# Nanobody edits at the surface of a Phyllobacteriaceae N-acetyltransferase

The nanobody covers a largely acidic patch of loops and neighbouring helices on an N-acetyltransferase from Phyllobacteriaceae. All structures and binding effects described here come from computation, not from measurement.

Target sequence: MVGSVESAHWRAMTPEDVDEVDRIAQIVHPGLPEDRDVLAEKLKLHPEGCFILSNSADGTTLGYLFSHPWKAADAPDLDRLIGELPEPEVYYIHDIALLPAARGLRAGHTASRMIEAHARELGFERMALVSVNNSTGFWVQQGFRIFQVPELAAKLETYGCDAVYMTRILAENPA

Starting nanobody (VHH): QVQLQESGGGLVQAGGSLRLSCAASGNISDFYQMGWYRQAPGKEREFVAAIRKSGTALYADSVKGRFTISRDNAKNTVYLQMNSLKPEDTAVYYCASGGRAYWGQGTQVTVSS

Predicted structure:
């Protein structure tokens, strides 16, 4: 019998969380996820954009997210170190990964709102992401739109056959 | 810039073994992971195995206990030892770098029943 999770909350990621993030990435991302050191670098480069979904009852980790500043009309190379963040143009959602036990908690919606608030606080006017694993419908509901970038086509193929670049303009008065 | 070339495929009877090699033109020690994928006719390409720079190996459930991935950084080569082969393992096998930025041309493995 698998117990259900009644509630969860997002909290700041710490270096001590990275091993568990790595294990969750291997479960959630079929095929070859990004390496542990590549994930750890994102925490080093922009810690305020990195979070853990924690089970409110016992503190177990149910998911994670990575977000950071990035260039417009571009996406990071997968499984490569960034080194130094580029001149910021958009706020980028790199990965949101949830274990199956977190389904039904609206954790993705909560993450989207939390990242939006963070991006506005930093002064960004636009967010971006690459939608994969048939997630385009979810992101449209979060206010994102498909944005065609022909120059990005080869890189999008490395993300997956259904990968699309999406953007969202942040309004002055959020909904 | 890296070029990858697979070799070692062929025809083998069920229960047999094959060893695939992936030779790289670039320095594979610069990649955090190297891996193998396969694609059977009419099916999507699927993950088989990967080996991290640390030496840790990752396997798809369908091959655990039968396949072993290894790397030899001095020879710039990744290996896939395939034992106890089944007809279901019939596919074109591809070597790939982490992030799927570089792919080989593929090598055919055919397992007869």
């Amino acid at each position: 019998m698998v117990g259900s999770v009644e509630s969860a909350h997002w909290r700041a990621m710490t270096p001590e969380d990275v091993d568990e993030v790595d294990r969750i990435a291997q479960i959630v991302h079929p095929g070859l996820p990004e390496d542990r050191d590549v994930l750890a670098e994102k925490l080093k480069l922009h810690p305020e954009g990195c979070f853990i979904l924690s089970n409110s009852a016992d503190g177990t980790t149910l998911g994670y997210l990575f977000s950071h500043p990035w260039k417009a009309a571009d996406a990071p190379d997968l499984d490569r170190l960034i080194g130094e963040l580029p001149e910021p143009e958009v706020y980028y959602i790199h990965d949101i990964a949830l274990l199956p036990a977190a389904r039904g908690l609206r954790a993705g919606h909560t993450a989207s709102r939390m990242i939006e608030a963070h991006a506005r606080e930093l002064g960004f006017e636009r967010m971006a992401l690459v939608s994969v694993n048939n997630s385009t419908g979810f992101w449209v509901q979060q206010g994102f739109r498909i944005f065609q970038v022909p120059e990005l086509a080869a890189k999008l193929e490395t993300y997956g056959c259904d990968a699309v670049y999406m953007t969202r303009i942040l309004a002055e008065n959020p909904a | 810039q890296v070029q990858l070339q697979e070799s070692g495929g062929g025809l083998v009877q069920a229960g047999g073994s094959l060893r695939l090699s992936c030779a790289a033109s670039g320095n594979i020690s610069d990649f955090y992971q190297m891996g193998w994928y396969r694609q059977a006719p009419g099916k999507e390409r699927e993950f088989v195995a990967a080996i991290r720079k640390s030496g840790t190996a990752l396997y798809a459930d369908s091959v655990k206990g039968r396949f072993t991935i290894s790397r030899d950084n001095a020879k710039n080569t990744v290996y896939l030892q395939m034992n106890s082969l089944k007809p279901e393992d019939t596919a074109v096998y591809y070597c790939a770098s982490g992030g799927r930025a570089y792919w080989g041309q593929g090598t055919q493995v055919t397992v007869s029943s």

Residues are numbered sequentially along each chain, without an antibody numbering scheme. Initially, binder Y32 and Q33 in CDR1 sit against target D35, and R52 in CDR2 forms salt bridges with target D22 and D35. Binder F47 and A50 rest on target L32, while R100 in CDR3 hydrogen-bonds to the target T158 backbone. Every edit is to the binder, and each variant is compared with the baseline, the best design up to that point.

## CDR1 and CDR3 at the target's D77–L81 loop

Our model suggests that Q33V/A101R enhances recognition of the target, and this variant becomes the baseline. V33 gives up glutamine's side-chain hydrogen bonds but packs along target P33–D35 and D79, bonding to D79 through its own backbone. Whereas A101 only grazed target T158, R101 lies against target D77 and R80 and hydrogen-bonds to the L78 backbone, despite the nearby like charge. Binder D30 also gains a salt bridge with target R80. Either edit could be responsible.

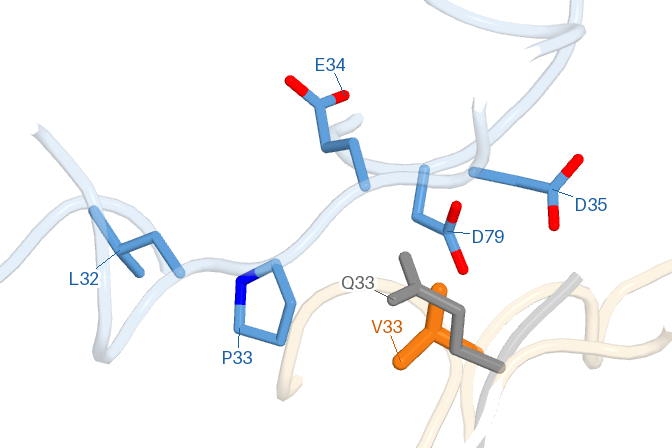
Q33V beside target L32–D35 and D79, with the old side chain gray, the new one orange and target residues blue. Only one of the repeated predictions is pictured each time, with dashes for its possible hydrogen bonds; the text counts only contacts that most of the models share.

Following D30L, the complex shows severely impaired predicted binding, and no reliable pose emerges. Leucine cannot replace this CDR1 aspartate's salt bridge with target R80, which suggests that the charge pair matters.

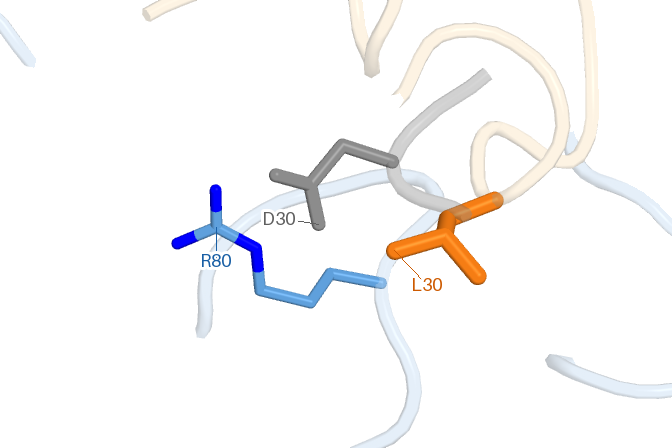
D30L near target R80, with the variant laid onto the earlier design's pose.

With K53R/R101H/Y102L, the binder is predicted to hold the target less firmly. H101 keeps the bond to the target L78 backbone but no longer packs against D77 and R80, and binder D30 loses its salt bridge. Positions 53 and 102 lose their faint contacts with target D35 and R80, respectively. A looser hold on this loop is a plausible cause.

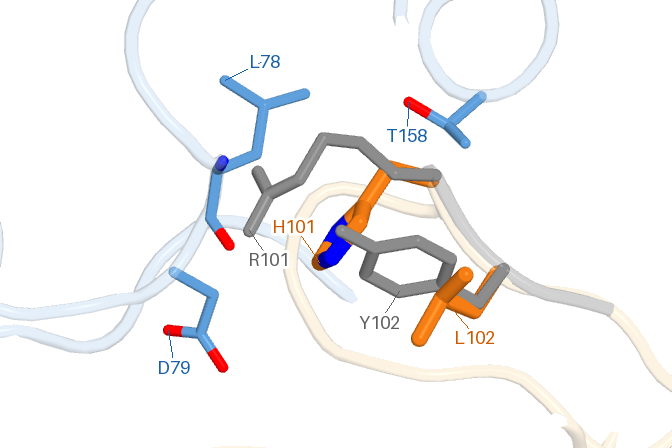
R101H/Y102L near target L78, D79 and T158, with the old binder laid onto the new pose.

## CDR2 beside target D22 and Q26

As for R52Y, the binder ends up binding far worse in the model. The baseline arginine forms a salt bridge with target D22 and hydrogen-bonds to the E34 backbone. Tyrosine instead packs against target Q26 and P33–D35, and the pose shifts. A neutral ring appears to suit these acidic surroundings poorly.

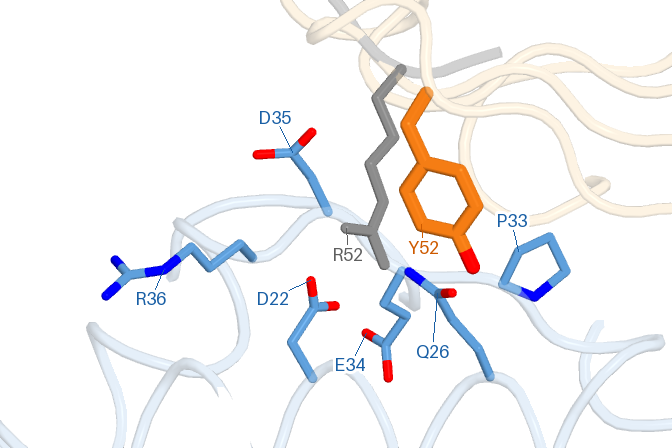
R52Y among target D22, Q26 and P33–R36.

Our model suggests that R52L greatly hinders recognition, leaving no dependable pose. Leucine has neither arginine's charge nor its hydrogen-bond donors, so hydrophobic bulk again seems an inadequate substitute.

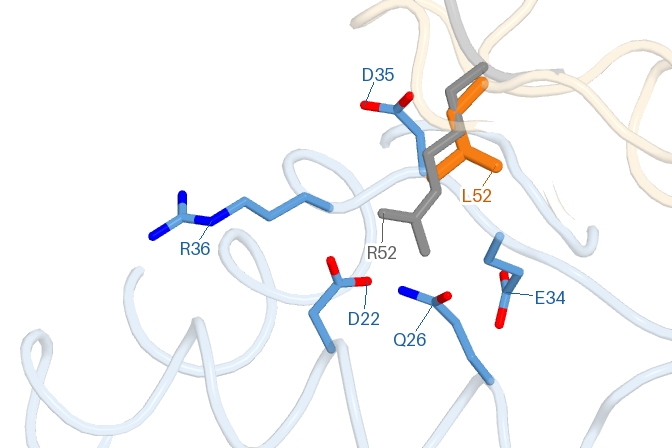
R52L near target D22, Q26 and E34–R36, with the variant laid onto the earlier design's pose.

## CDR3 and CDR2 around the target's P30–P33 stretch

Following R100H/R101I, the complex shows much weaker computed binding. H100 still touches target L32 but trades the T158 backbone bond for one to G31. I101 only brushes target R80 and T158, with no bond to L78, and binder D30 loses its salt bridge. Long hydrogen-bond donors may be needed to reach these backbone sites, although the edits are not separated.

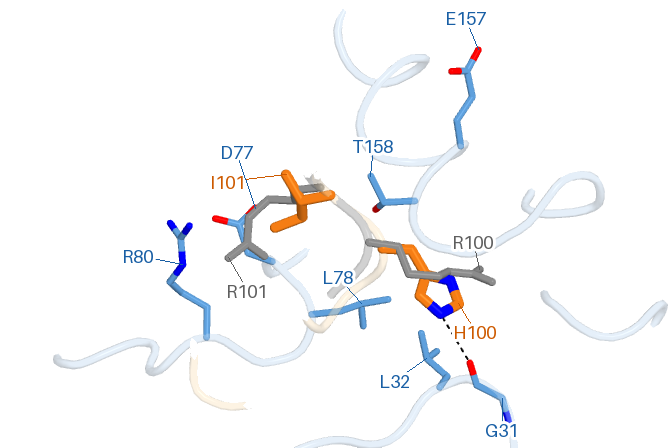
R100H/R101I with target G31, L32, D77, L78, R80, E157 and T158.

With A50R/R100N, the binder is expected to hold the target less firmly. N100 retains the target T158 backbone bond, while its packing moves from L32 to P33 and T158. R50 keeps alanine's contact with target P33 and adds a bond to the P30 backbone. However, binder framework residues Y37 and F47 lose contact with target G31, which may outweigh that gain.

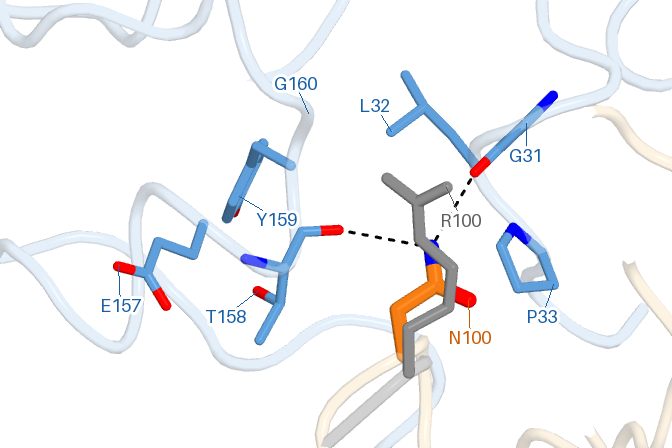
R100N between target G31–P33 and E157–G160.

## CDR2 and CDR1 along the target's Q26–V38 segment

As for L58T, the binder ends up with better predicted binding, and the edit is carried forward. Leucine packed against target Q26 and P33, whereas threonine touches only Q26. Binder R52 also loses its bonds to target D22 and E34. These losses do not explain the improvement, though a smaller, polar residue may sit more comfortably beside the glutamine.

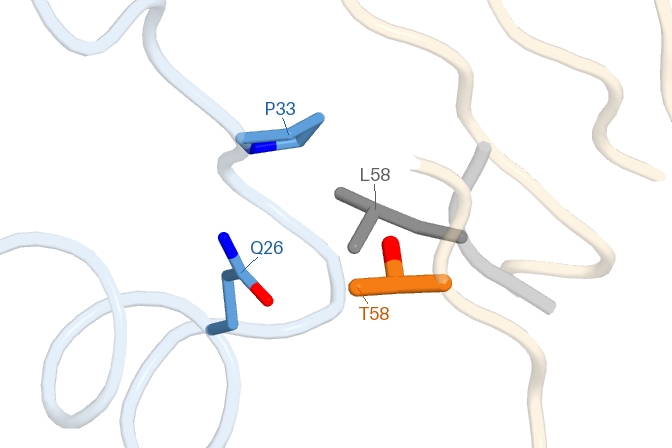
L58T beside target Q26 and P33.

Our model suggests that V33T/K53R hinders recognition. T33 keeps most of valine's packing, apart from target D35, and adds hydrogen bonds to D79 and the P33 backbone. K53, which in this baseline forms a salt bridge with target D37, gives way to an arginine that scarcely reaches D35. Binder R52 regains its bonds to target D22 and E34, evidently without making up the deficit.

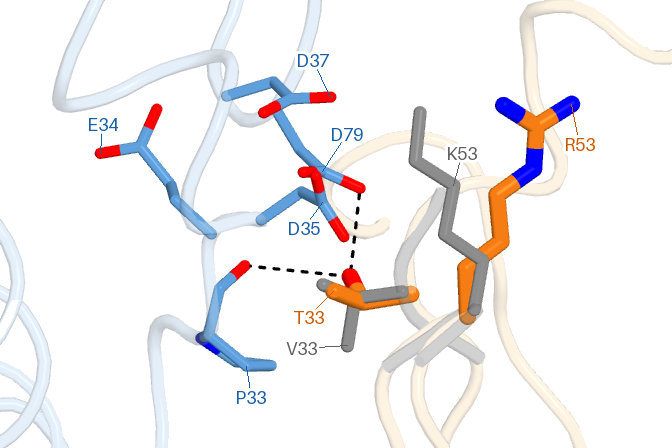
V33T/K53R with target P33–D35, D37 and D79.

Following T58S, the complex shows essentially unchanged predicted binding, so T58 stays. Removing the methyl group leaves only a glancing contact with target Q26, implying that this packing contributes little.

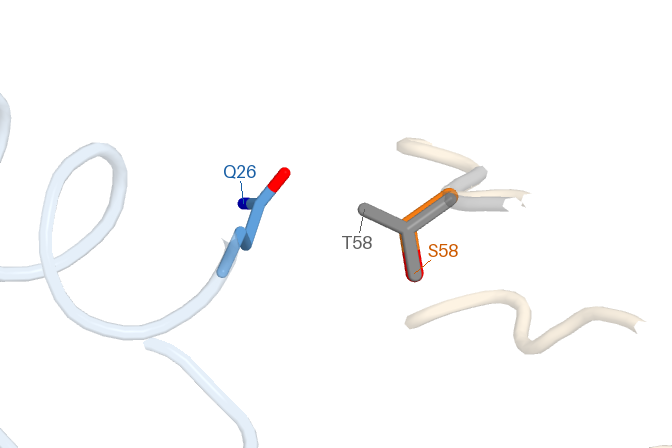
T58S beside target Q26.

With V33T/T58N, the binder is computed to hold the target about as firmly, and the baseline stands. T33 adds a side-chain bond to target D79 but packs only on P33. N58 exchanges contact with target Q26 for a bond to the P30 backbone. The extra hydrogen bonds bring no net benefit, perhaps because they replace packing and bonds to water.

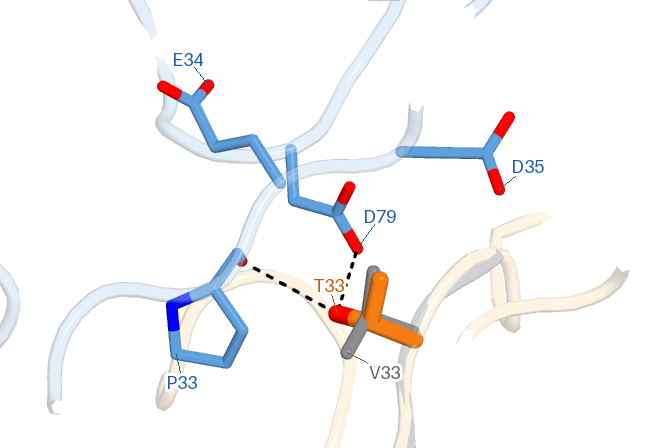
V33T beside target P33–D35 and D79.

## The three CDRs between the target's loops

As for R52K/G98I, the binder ends up binding far worse in the prediction, with no credible pose. In the baseline, R52 rests against target Q26, and G98 in CDR3 lies just within reach of target L78. Lysine preserves the charge but lacks arginine's flat guanidinium group, while isoleucine adds bulk where there may be little room. Either could be disruptive.

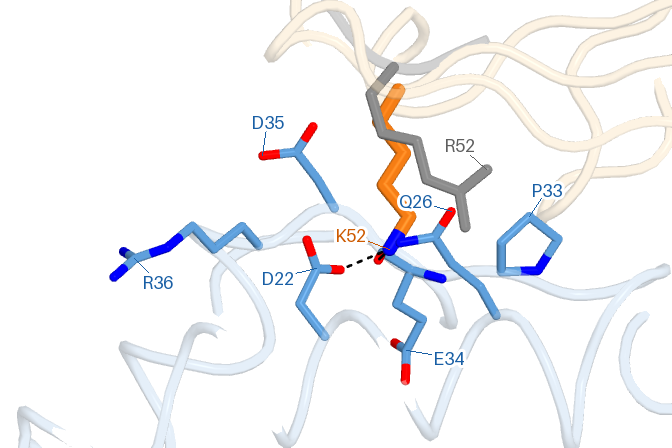
R52K near target D22, Q26 and P33–R36.

Our model suggests that Y32N/A50M has little effect on recognition, and it is not adopted. N32 keeps target D35 and gives up tyrosine's packing on V38 and L81, but bonds to the D79 backbone. M50 spreads from target P33 across G31 and L32, and binder R100 gains a bond to the target Y159 backbone. Gains and losses may cancel.

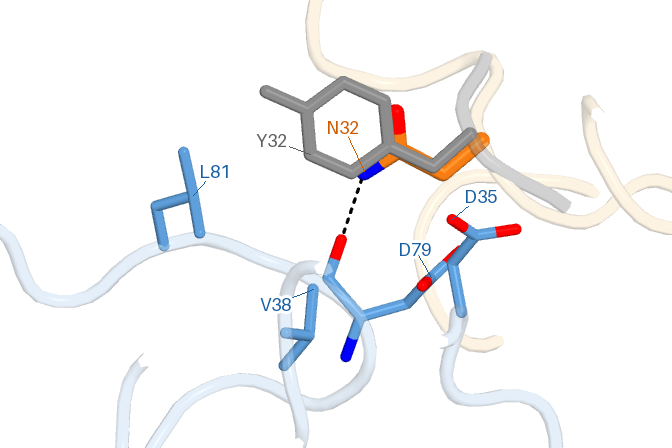
Y32N with target D35, V38, D79 and L81.

Following G98P/G99R/R101G, the complex shows sharply impaired binding in the model. P98 and R99 replace lightly touching glycines and pack on target L32, with R99 also bonding to the L32 and T158 backbones. G101 forfeits arginine's hold on target D77, L78 and R80. The pose shifts, and binder D30 and K53 lose their salt bridges. The new contacts seem to come at the cost of the established arrangement.

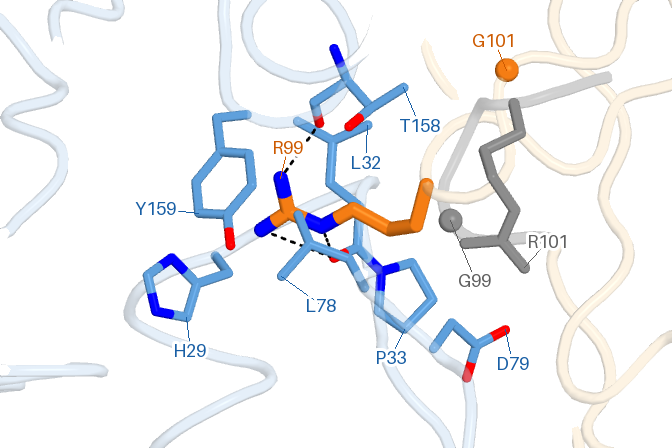
G99R/R101G with target H29, L32, P33, L78, D79, T158 and Y159.

With Y32P/Y102I, the binder is predicted to hold the target less firmly. P32 touches target D35 and D79 but not V38 or L81, and I102 loses tyrosine's slight contact with target R80. The salt bridges of binder D30 and K53 disappear, as does R101's packing on target R80. Proline may distort CDR1, although its effect is not isolated.

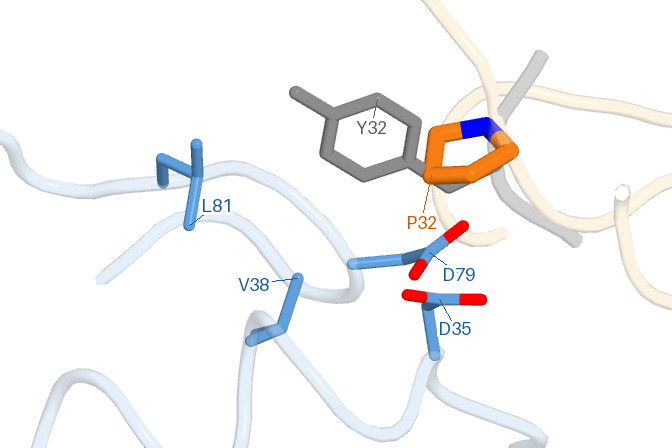
Y32P with target D35, V38, D79 and L81.

As for F31I/K53R/T56S, the binder ends up with better predicted binding, and all three edits are kept. R53 extends lysine's salt bridging from target D37 to D35 as well. Position 31 has no stable target contact before or after, and position 56 still only skims target Q26. Binder Y32 now packs on target D79, and T58 hydrogen-bonds to Q26. Arginine is the most visible contributor, but it also appeared in two weaker variants, so any benefit probably depends on context.

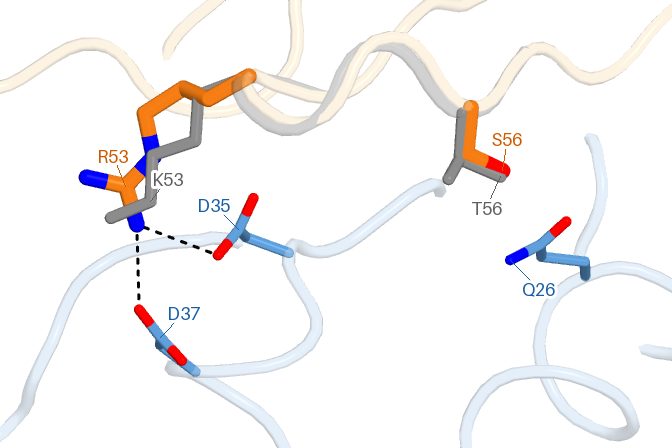
K53R/T56S near target Q26, D35 and D37.

## The interface as a whole

The best design carries F31I/Q33V/K53R/T56S/L58T/A101R. It is predicted to bind far better than the starting nanobody, with a confidently modelled interface.

Final sequence: QVQLQESGGGLVQAGGSLRLSCAASGNISDIYVMGWYRQAPGKEREFVAAIRRSGSATYADSVKGRFTISRDNAKNTVYLQMNSLKPEDTAVYYCASGGRRYWGQGTQVTVSS

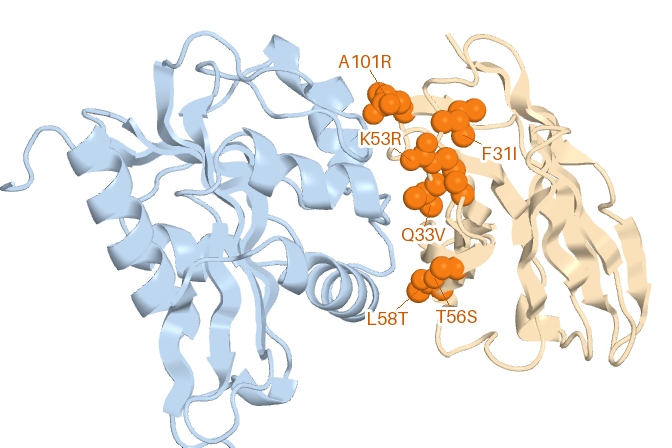
The final complex, with the target pale blue, the binder pale orange and side chains that differ from the start as orange spheres.

The predictions favor charge matching on both sides of the site: binder D30 opposite target R80, and a basic residue at 53 facing target D35 and D37. They also favor arginine at 52, even without its salt bridge to target D22. In CDR3, the preferred arginines at 100 and 101 reach the backbone of target T158/Y159 and L78, though neither is tested alone.

Between these sites, binder V33 packs along target P33–D35, Y32 covers V38 and L81, and framework Y37 and F47 meet P30 and G31. Position 58 appears to suit a small polar side chain near target Q26.

The predictions argue against leucine at binder 30 and leucine or tyrosine at 52. They also disfavor combinations that replace R101, enlarge G98 or put proline at 32. Added hydrogen bonds offer little when established contacts are lost in exchange.